Substitutions in a nanobody designed against a Nocardioides ABM domain-containing protein

The target was an ABM domain-containing protein from Nocardioides.

Target sequence: MSRVVVRYRVRPECAEENLRLVRAVFAELAEIRPDGFAYQSAVLDDGVTFVHQVDGDSTVLRELPAFQRFAWTVGERCEDPPVQSAAHVVGAYDGRTS

Starting nanobody, numbered sequentially along the chain: QVQLQESGGGLVQAGGSLRLSCAASGSIALINTLGWYRQAPGKQREFVAISKGGSIKYAGSVKGRFTISRDNAKNTVYLQMNSLEPEDTAVYYCNVELFGVEYWGQGTQVTVSA

In silico complex, binder last:
């Protein structure tokens, strides 16, 4: 199955702001609880590299004010050109939720 | 709310040139997938030019005549259209994808007279 993976690194002085903006997106998603859609964000151990994975019908994000604030400003915080890729799932296992 | 606004369309004689602009109200630096589409009266919207991950593709009918480019400092995507033909008459739309979400402009009319 296909999904979108986005990886970028923010300037260190922007890391706290980027985290706040991402967390606001997930707070809105927790209230709306949209179906057919999965989304996660992680920051790597360096504290500045973010990896987002989006799977399913992500059109709900377009209407979220927090997503607009995060996504359309994140480029201003990045050190390097970010990378967005389509990805195809080659396997999955989650033993923690069964 | 993020918006994409096309401009630069108009009436031009065959053989002429136009440069379309698509101004975004937010940063396009994260955007790796962007493009131009067009729709002529009574026809379905068709792709014209797509930049995806640095790889550029053009529709066969415009190859060699049209060039897609971008200026991240101005948050603007461009379409340079040369050697225009009456068959290029259409409403032209820009499109970007951000975190898997598509955004479309409202379009700009290009009319090429014989």
């Amino acid at each position: 199955m296909s999904r979108v993976v986005v990886r970028y690194r923010v300037r260190p002085e922007c890391a706290e702001e980027n985290l706040r903006l991402v967390r606001a997106v997930f707070a809105e998603l927790a209230e709306i609880r949209p179906d057919g859609f999965a989304y996660q964000s992680a920051v790597l151990d360096d504290g500045v590299t973010f990896v987002h994975q989006v799977d399913g019908d992500s059109t709900v994000l377009r209407e979220l004010p927090a997503f607009q604030r995060f996504a359309w400003t994140v480029g201003e915080r990045c050190e390097d050109p970010p990378v967005q890729s389509a990805a195809h799932v080659v396997g999955a296992y989650d033993g923690r939720t069964s | 709310q993020v918006q994409l606004q096309e401009s630069g369309g108009g009436l031009v004689q065959a053989g002429g040139s136009l440069r379309l602009s698509c101004a975004a109200s937010g940063s396009i630096a994260l955007i790796n997938t962007l493009g131009w589409y067009r729709q002529a009266p009574g026809k379905q919207r068709e792709f014209v030019a797509i930049s995806k991950g640095g790889s550029i593709k053009y529709a066969g009918s415009v190859k060699g005549r049209f060039t897609i480019s971008r200026d991240n400092a101005k948050n603007t995507v461009y379409l340079q259209m040369n050697s225009l033909e009456p068959e290029d008459t259409a409403v032209y739309y820009c499109n970007v994808e951000l975190f898997g979400v598509e955004y479309w402009g409202q379009g700009t009319q290009v009319t090429v007279s014989a």

All structures and binding changes described here are computational predictions, not observations.

With glutamine in place of Val101 in CDR3, the nanobody was predicted to bind less strongly. The valine had rested against the target's Ser58, Leu61, Arg62 and Phe67, whereas the glutamine could not be placed reliably. A polar amide probably suited this largely greasy patch poorly.

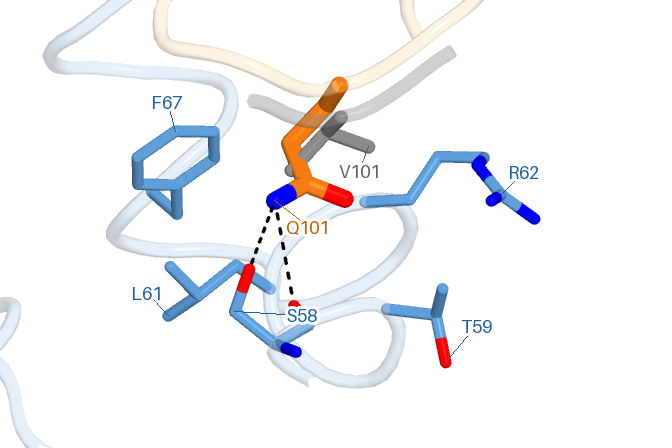
Glutamine (orange) in place of Val101 (gray), with target Ser58, Leu61, Arg62 and Phe67 (blue). The close-ups each come from a single predicted structure, whose polar contacts are dashed; the text goes by what most predictions agree on, which may be fewer bonds.

Phenylalanine in place of Leu30 in CDR1, together with glutamate in place of Val101, made predicted binding far weaker. Leu30 had touched target Tyr8, Val74 and Pro82, and neither new residue had a dependable position. Either a bulky ring or a charge in the valine's nonpolar site could have been responsible.

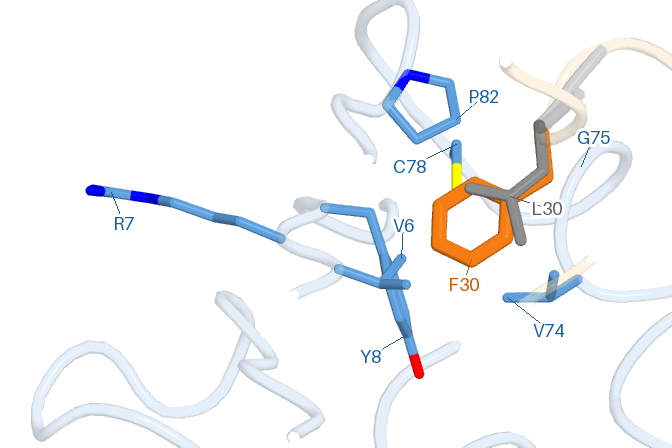
Phenylalanine in place of Leu30, overlaid on the earlier pose, with target Tyr8, Val74 and Pro82.

The design with leucine in place of Ala29 in CDR1 had higher computed affinity and became the baseline. Alanine had only grazed target Gly75 and Pro82, while leucine packed against the proline ring, a plausible hydrophobic gain. Nearby, the binder's Ser27 met Gly75, and its Asn32 moved a hydrogen bond from the backbone of target Pro82 to that of Gln84.

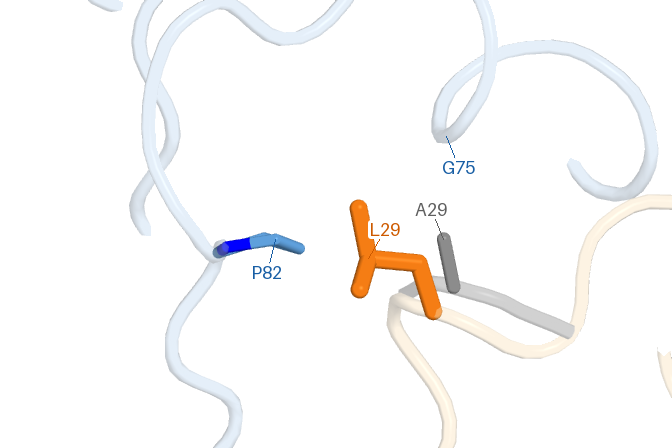
Leucine in place of Ala29, with target Gly75 and Pro82.

According to the model, lysine in place of Asn32 in CDR1 lowered affinity. The hydrogen bond to the target's Gln84 backbone disappeared, the lysine merely brushed Pro82, and the binder's Leu29 came off that proline. A long, charged chain apparently could not stand in for the short amide.

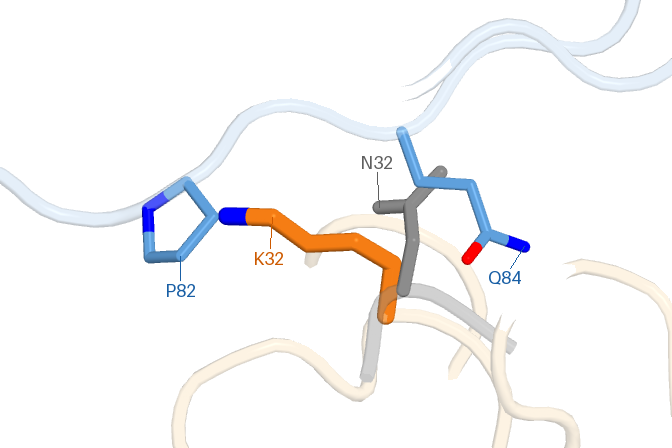
Lysine in place of Asn32, with target Pro82 and Gln84.

Bearing isoleucine in place of Leu30, the nanobody was expected to bind far less strongly. Leucine had lain against target Val6, Val74 and Pro82, but its isomer yielded no trustworthy arrangement. Since the two are similarly hydrophobic, branching close to the backbone may have crowded the loop.

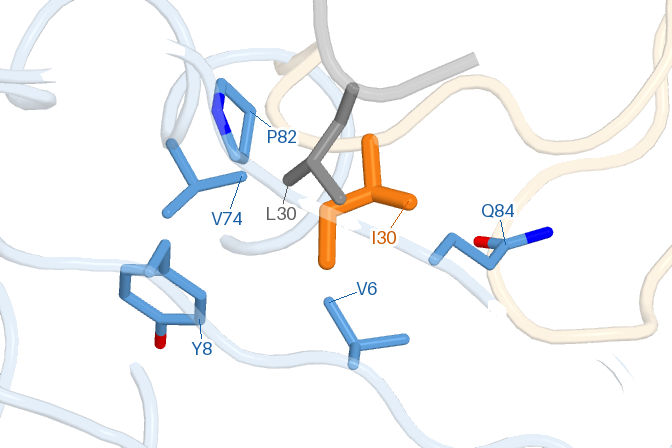
Isoleucine in place of Leu30, overlaid on the earlier pose, with target Val6, Val74 and Pro82.

Alanine in place of Ser27 in CDR1 and tryptophan in place of Phe99 in CDR3 together made modelled binding far weaker. Ser27 had shared a backbone hydrogen bond with target Trp72, and Phe99 had occupied a pocket lined by target Val6, His52, Phe67, Phe70 and Ala71. Both replacements were left in uncertain positions. The indole may have been too large, but the pair did not separate the causes.

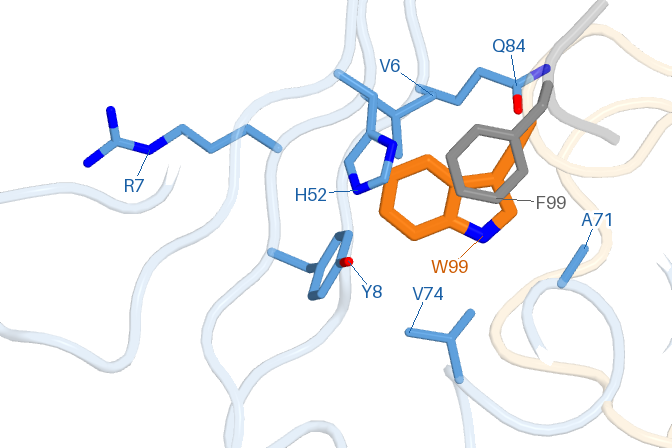
Tryptophan in place of Phe99, overlaid on the earlier pose, with target Val6, Tyr8, His52 and Ala71.

For arginine in place of Gly100 in CDR3, computed affinity was far below the baseline's. Glycine had just skirted target Val4, Ser58 and Gln84, and the model could not settle on a position for arginine. There may have been too little room, or the loop may have needed glycine's backbone freedom.

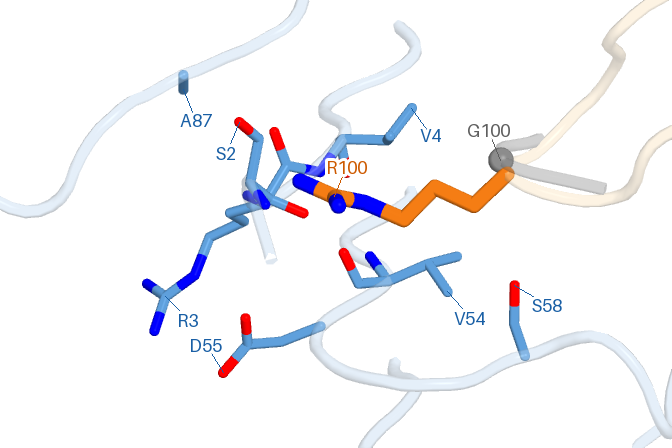
Arginine in place of Gly100, overlaid on the earlier pose, with target Val4, Val54 and Ser58.

Proline in place of Asn32 was predicted to lower affinity. The asparagine had bonded to the target's Gln84 backbone, whereas proline's placement was unreliable. Proline cannot donate a hydrogen bond and restricts the main chain, and either could have mattered.

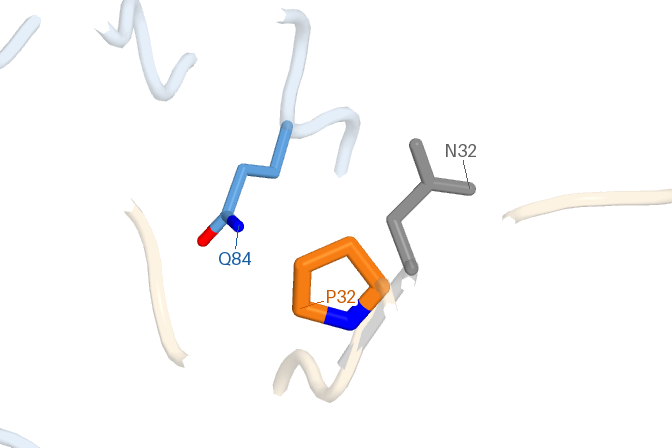
Proline in place of Asn32, overlaid on the earlier pose, with target Gln84.

With glycine in place of Leu30, the nanobody was predicted to bind more strongly, and this substitution joined Leu29 in the baseline. Packing against target Val6, Val74 and Pro82 gave way to glancing contact with Gly75 and Pro82. The binder's Ser27 shifted from target Gly75 to Glu76, and its Glu97 and Gly100 gained hydrogen bonds to target Gln84, although Asn32 lost its own and Leu29 left Pro82. Removing the side chain may have let both loops settle more favorably.

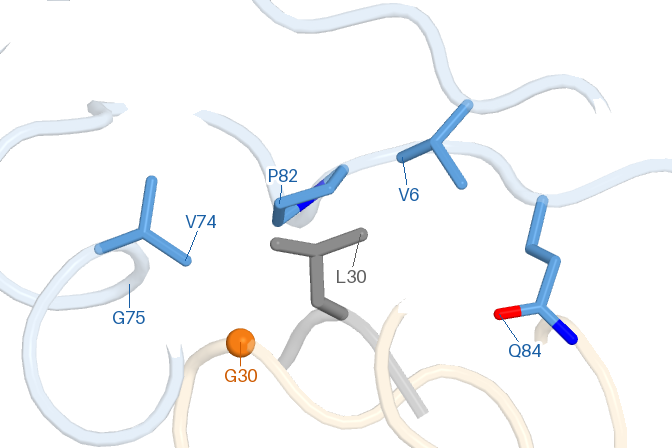
Glycine in place of Leu30, with target Val6, Val74, Gly75 and Pro82.

Methionine in place of Tyr103 in CDR3 made computed binding weaker. It kept the packing against target Arg62 and Trp72 and added Phe67, while the binder's Leu4 and Val101 also picked up contacts. The hydrogen bond to the Arg62 backbone was gone, however, suggesting that this bond or the aromatic ring was worth more than the extra packing.

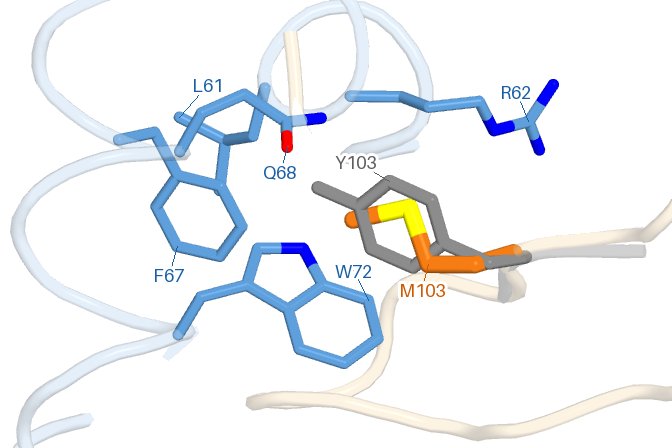
Methionine in place of Tyr103, with target Arg62, Phe67 and Trp72.

The design with aspartate in place of Glu97 in CDR3 had about the same predicted affinity as the baseline and was not kept. The shorter acid still hydrogen-bonded to target Gln84 but no longer packed against it, and the binder's Gly100 lost its bond there. Those lost contacts seemed to count for little.

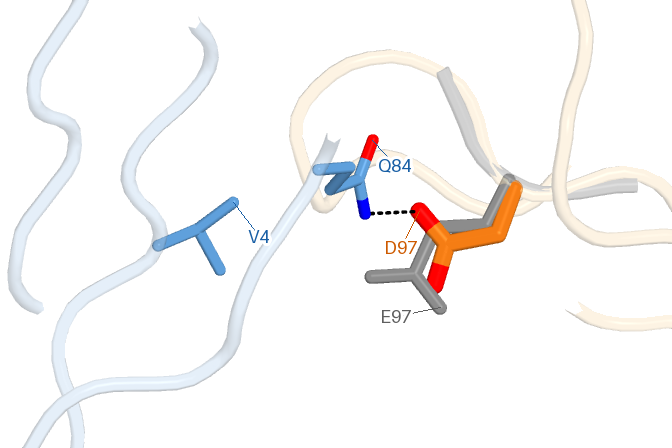
Aspartate in place of Glu97, with target Val4 and Gln84.

In the model, valine in place of Ile31 and serine in place of Thr33, both in CDR1, boosted affinity, and the pair was carried forward. Isoleucine had packed against target Trp72, which valine scarcely reached, and position 33 had no lasting target contact in either form. The binder's Gly100 also lost its bond to target Gln84, so the contacts did not explain the gain.

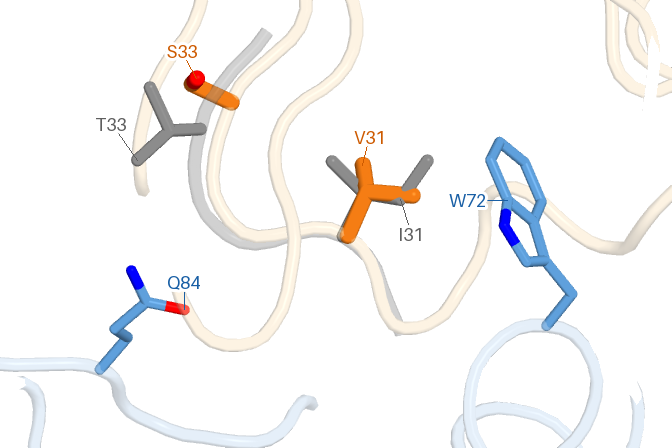
Valine in place of Ile31 and serine in place of Thr33, with target Trp72 and Gln84.

Carrying alanine in place of Gly30 and tyrosine in place of Phe99, the nanobody was expected to bind far less strongly. Alanine packed against target Pro82. Tyrosine lost the phenylalanine's contacts with target Tyr8, His52, Phe67, Phe70 and Val74 and its backbone bond to Gln84, lying instead along Val6, Pro82, Val83 and Gln84. The pocket may have rejected a buried hydroxyl, though the alanine could also have displaced the binder.

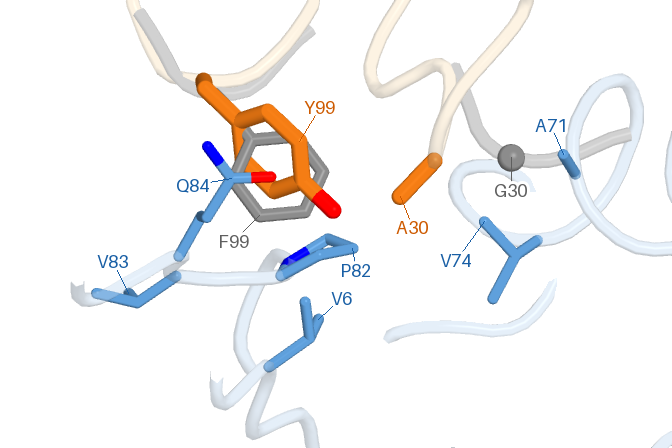
Tyrosine in place of Phe99 and alanine in place of Gly30, with the earlier binder overlaid on the new pose beside target Val6, Pro82, Val83 and Gln84.

Glutamine in place of Glu102 in CDR3 made essentially no difference to predicted binding, and the baseline stood. The backbone hydrogen bond to target Arg62 faded to a light touch, while the binder's Gly100 regained its bond to target Gln84. Despite the nearby arginine, the negative charge appeared dispensable.

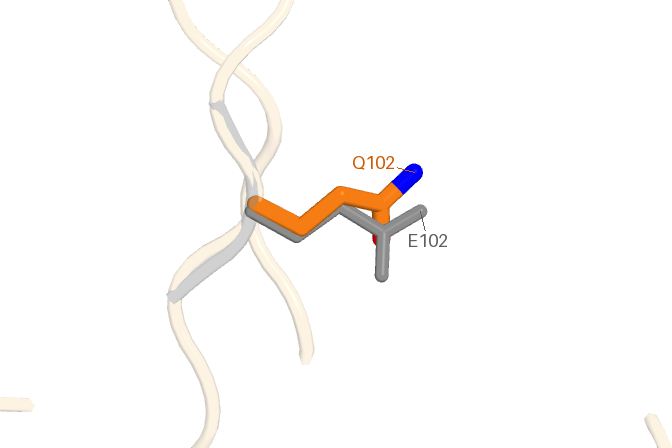
Glutamine in place of Glu102, with no target residue near enough to be drawn.

With isoleucine in place of Val101, computed affinity was about that of the baseline, so valine stayed. Isoleucine held the contacts with target Leu61, Arg62 and Phe67 and added Ser58, and the bond from the binder's Gly100 to target Gln84 returned. Taken with the earlier glutamine, this suggested that nonpolar character mattered more here than exact size.

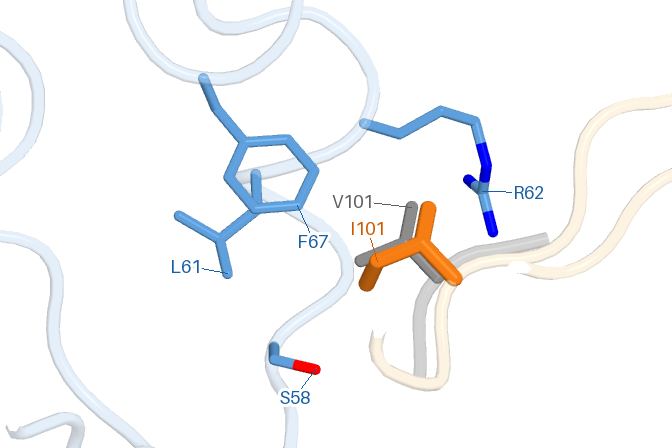
Isoleucine in place of Val101, with target Ser58, Leu61, Arg62 and Phe67.

Methionine in place of Gly30, combined with glutamine in place of Asn32, sharply lowered modelled affinity. Glutamine lay against target Gln84, as asparagine had. Methionine reached target Gly75, Pro81 and Pro82, but the binder's Leu29 lost the hold it had by then on Gly75 and Glu76. Bulk at position 30 may have lifted CDR1 off that helix, although a cost from glutamine could not be excluded.

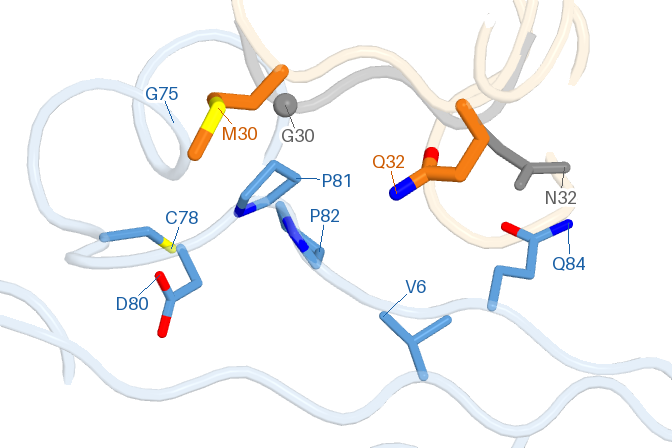
Methionine in place of Gly30 and glutamine in place of Asn32, with target Gly75, Pro81, Pro82 and Gln84.

Given only alanine in place of Ser27, the nanobody was predicted to bind far less strongly. Contact with target Glu76 survived, but the backbone hydrogen bond with Trp72 did not. The binder's Val2 also let go of target Gln68, and its Leu29 left Gly75. Since alanine has the same backbone groups, the serine hydroxyl probably helped indirectly by shaping the loop. This substitution might therefore have accounted for the earlier loss alongside tryptophan at position 99.

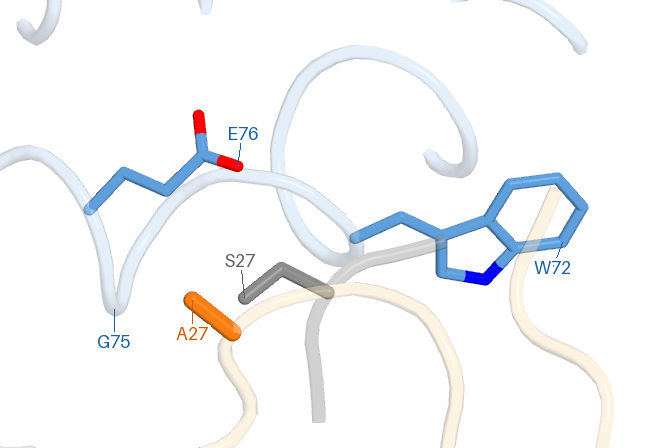
Alanine in place of Ser27, with target Trp72, Gly75 and Glu76.

Leucine in place of Gly30, restoring the starting residue, made computed binding far weaker. It packed against target Gly75, Cys78, Pro81 and Pro82, yet the binder's Ser27 lost both Trp72 and Glu76, and its Leu29 lost Gly75. The side chain seemed to gain its own contacts at the expense of more valuable ones along CDR1.

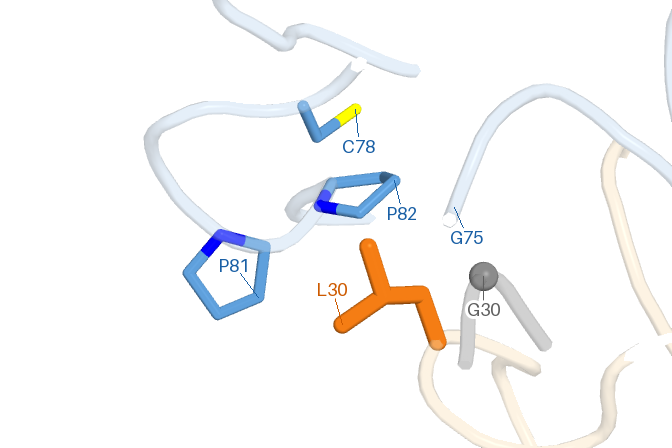
Leucine in place of Gly30, with target Gly75, Cys78, Pro81 and Pro82.

The design with isoleucine in place of Val31, another reversion, had far lower predicted affinity than the baseline. Packing against target Trp72 returned, as did the bond from the binder's Gly100 to target Gln84, so the contacts offered no explanation. Because the binder's Ser33 was retained, this comparison showed that valine itself mattered, perhaps by easing crowding beside the tryptophan.

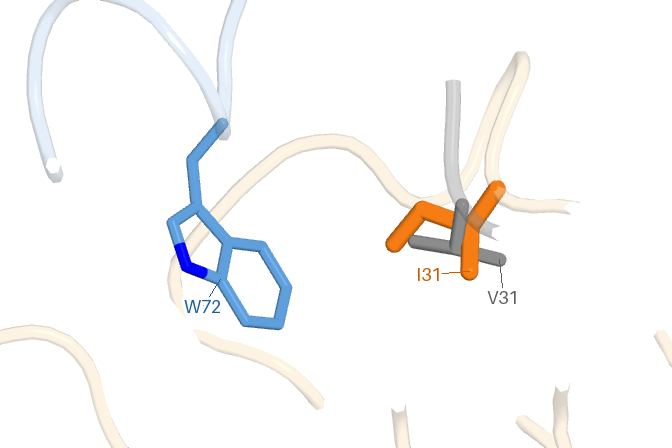
Isoleucine in place of Val31, with target Trp72.

The best design thus carried leucine in place of Ala29, glycine in place of Leu30, valine in place of Ile31 and serine in place of Thr33, all in CDR1. It was predicted to bind far more strongly than the starting nanobody, with a confidently modelled interface.

Final sequence: QVQLQESGGGLVQAGGSLRLSCAASGSILGVNSLGWYRQAPGKQREFVAISKGGSIKYAGSVKGRFTISRDNAKNTVYLQMNSLEPEDTAVYYCNVELFGVEYWGQGTQVTVSA

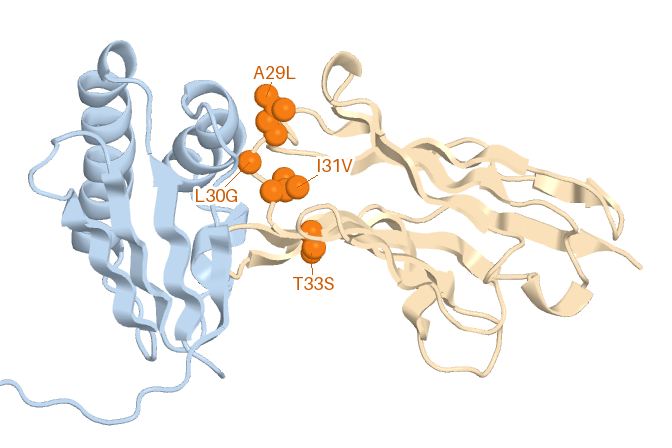
The final complex, with the target pale blue, the binder pale orange and the side chains that differ from the start as orange spheres.

Overall, the predictions favored a binder that filled the target's hydrophobic pocket and surrounded its Trp72. In CDR3, that meant phenylalanine at 99, among target Val6, Tyr8, His52, Phe67, Phe70 and Val74, and valine or isoleucine at 101, against Leu61, Arg62 and Phe67. Tyrosine at 103 bonded to the target's Arg62 backbone and joined the binder's Val2, Ala24, Val96 and Leu98 around Trp72. Either acid served at 97, opposite target Gln84, and position 102 did not need a charge.

In CDR1, the predictions favored serine at 27 and leucine at 29 along the target's helix, with glycine at 30, valine at 31 and asparagine at 32. Serine at 33 was never tested alone. They disfavored alanine at 27, added bulk at 30 or 31, lysine or proline at 32, arginine at 100, a polar side chain at 101 and methionine at 103. Larger or more polar rings at 99 were suspect, though tried only in pairs. Above all, extra packing by one side chain was not favored when it came with the loss of CDR1's contacts on the helix.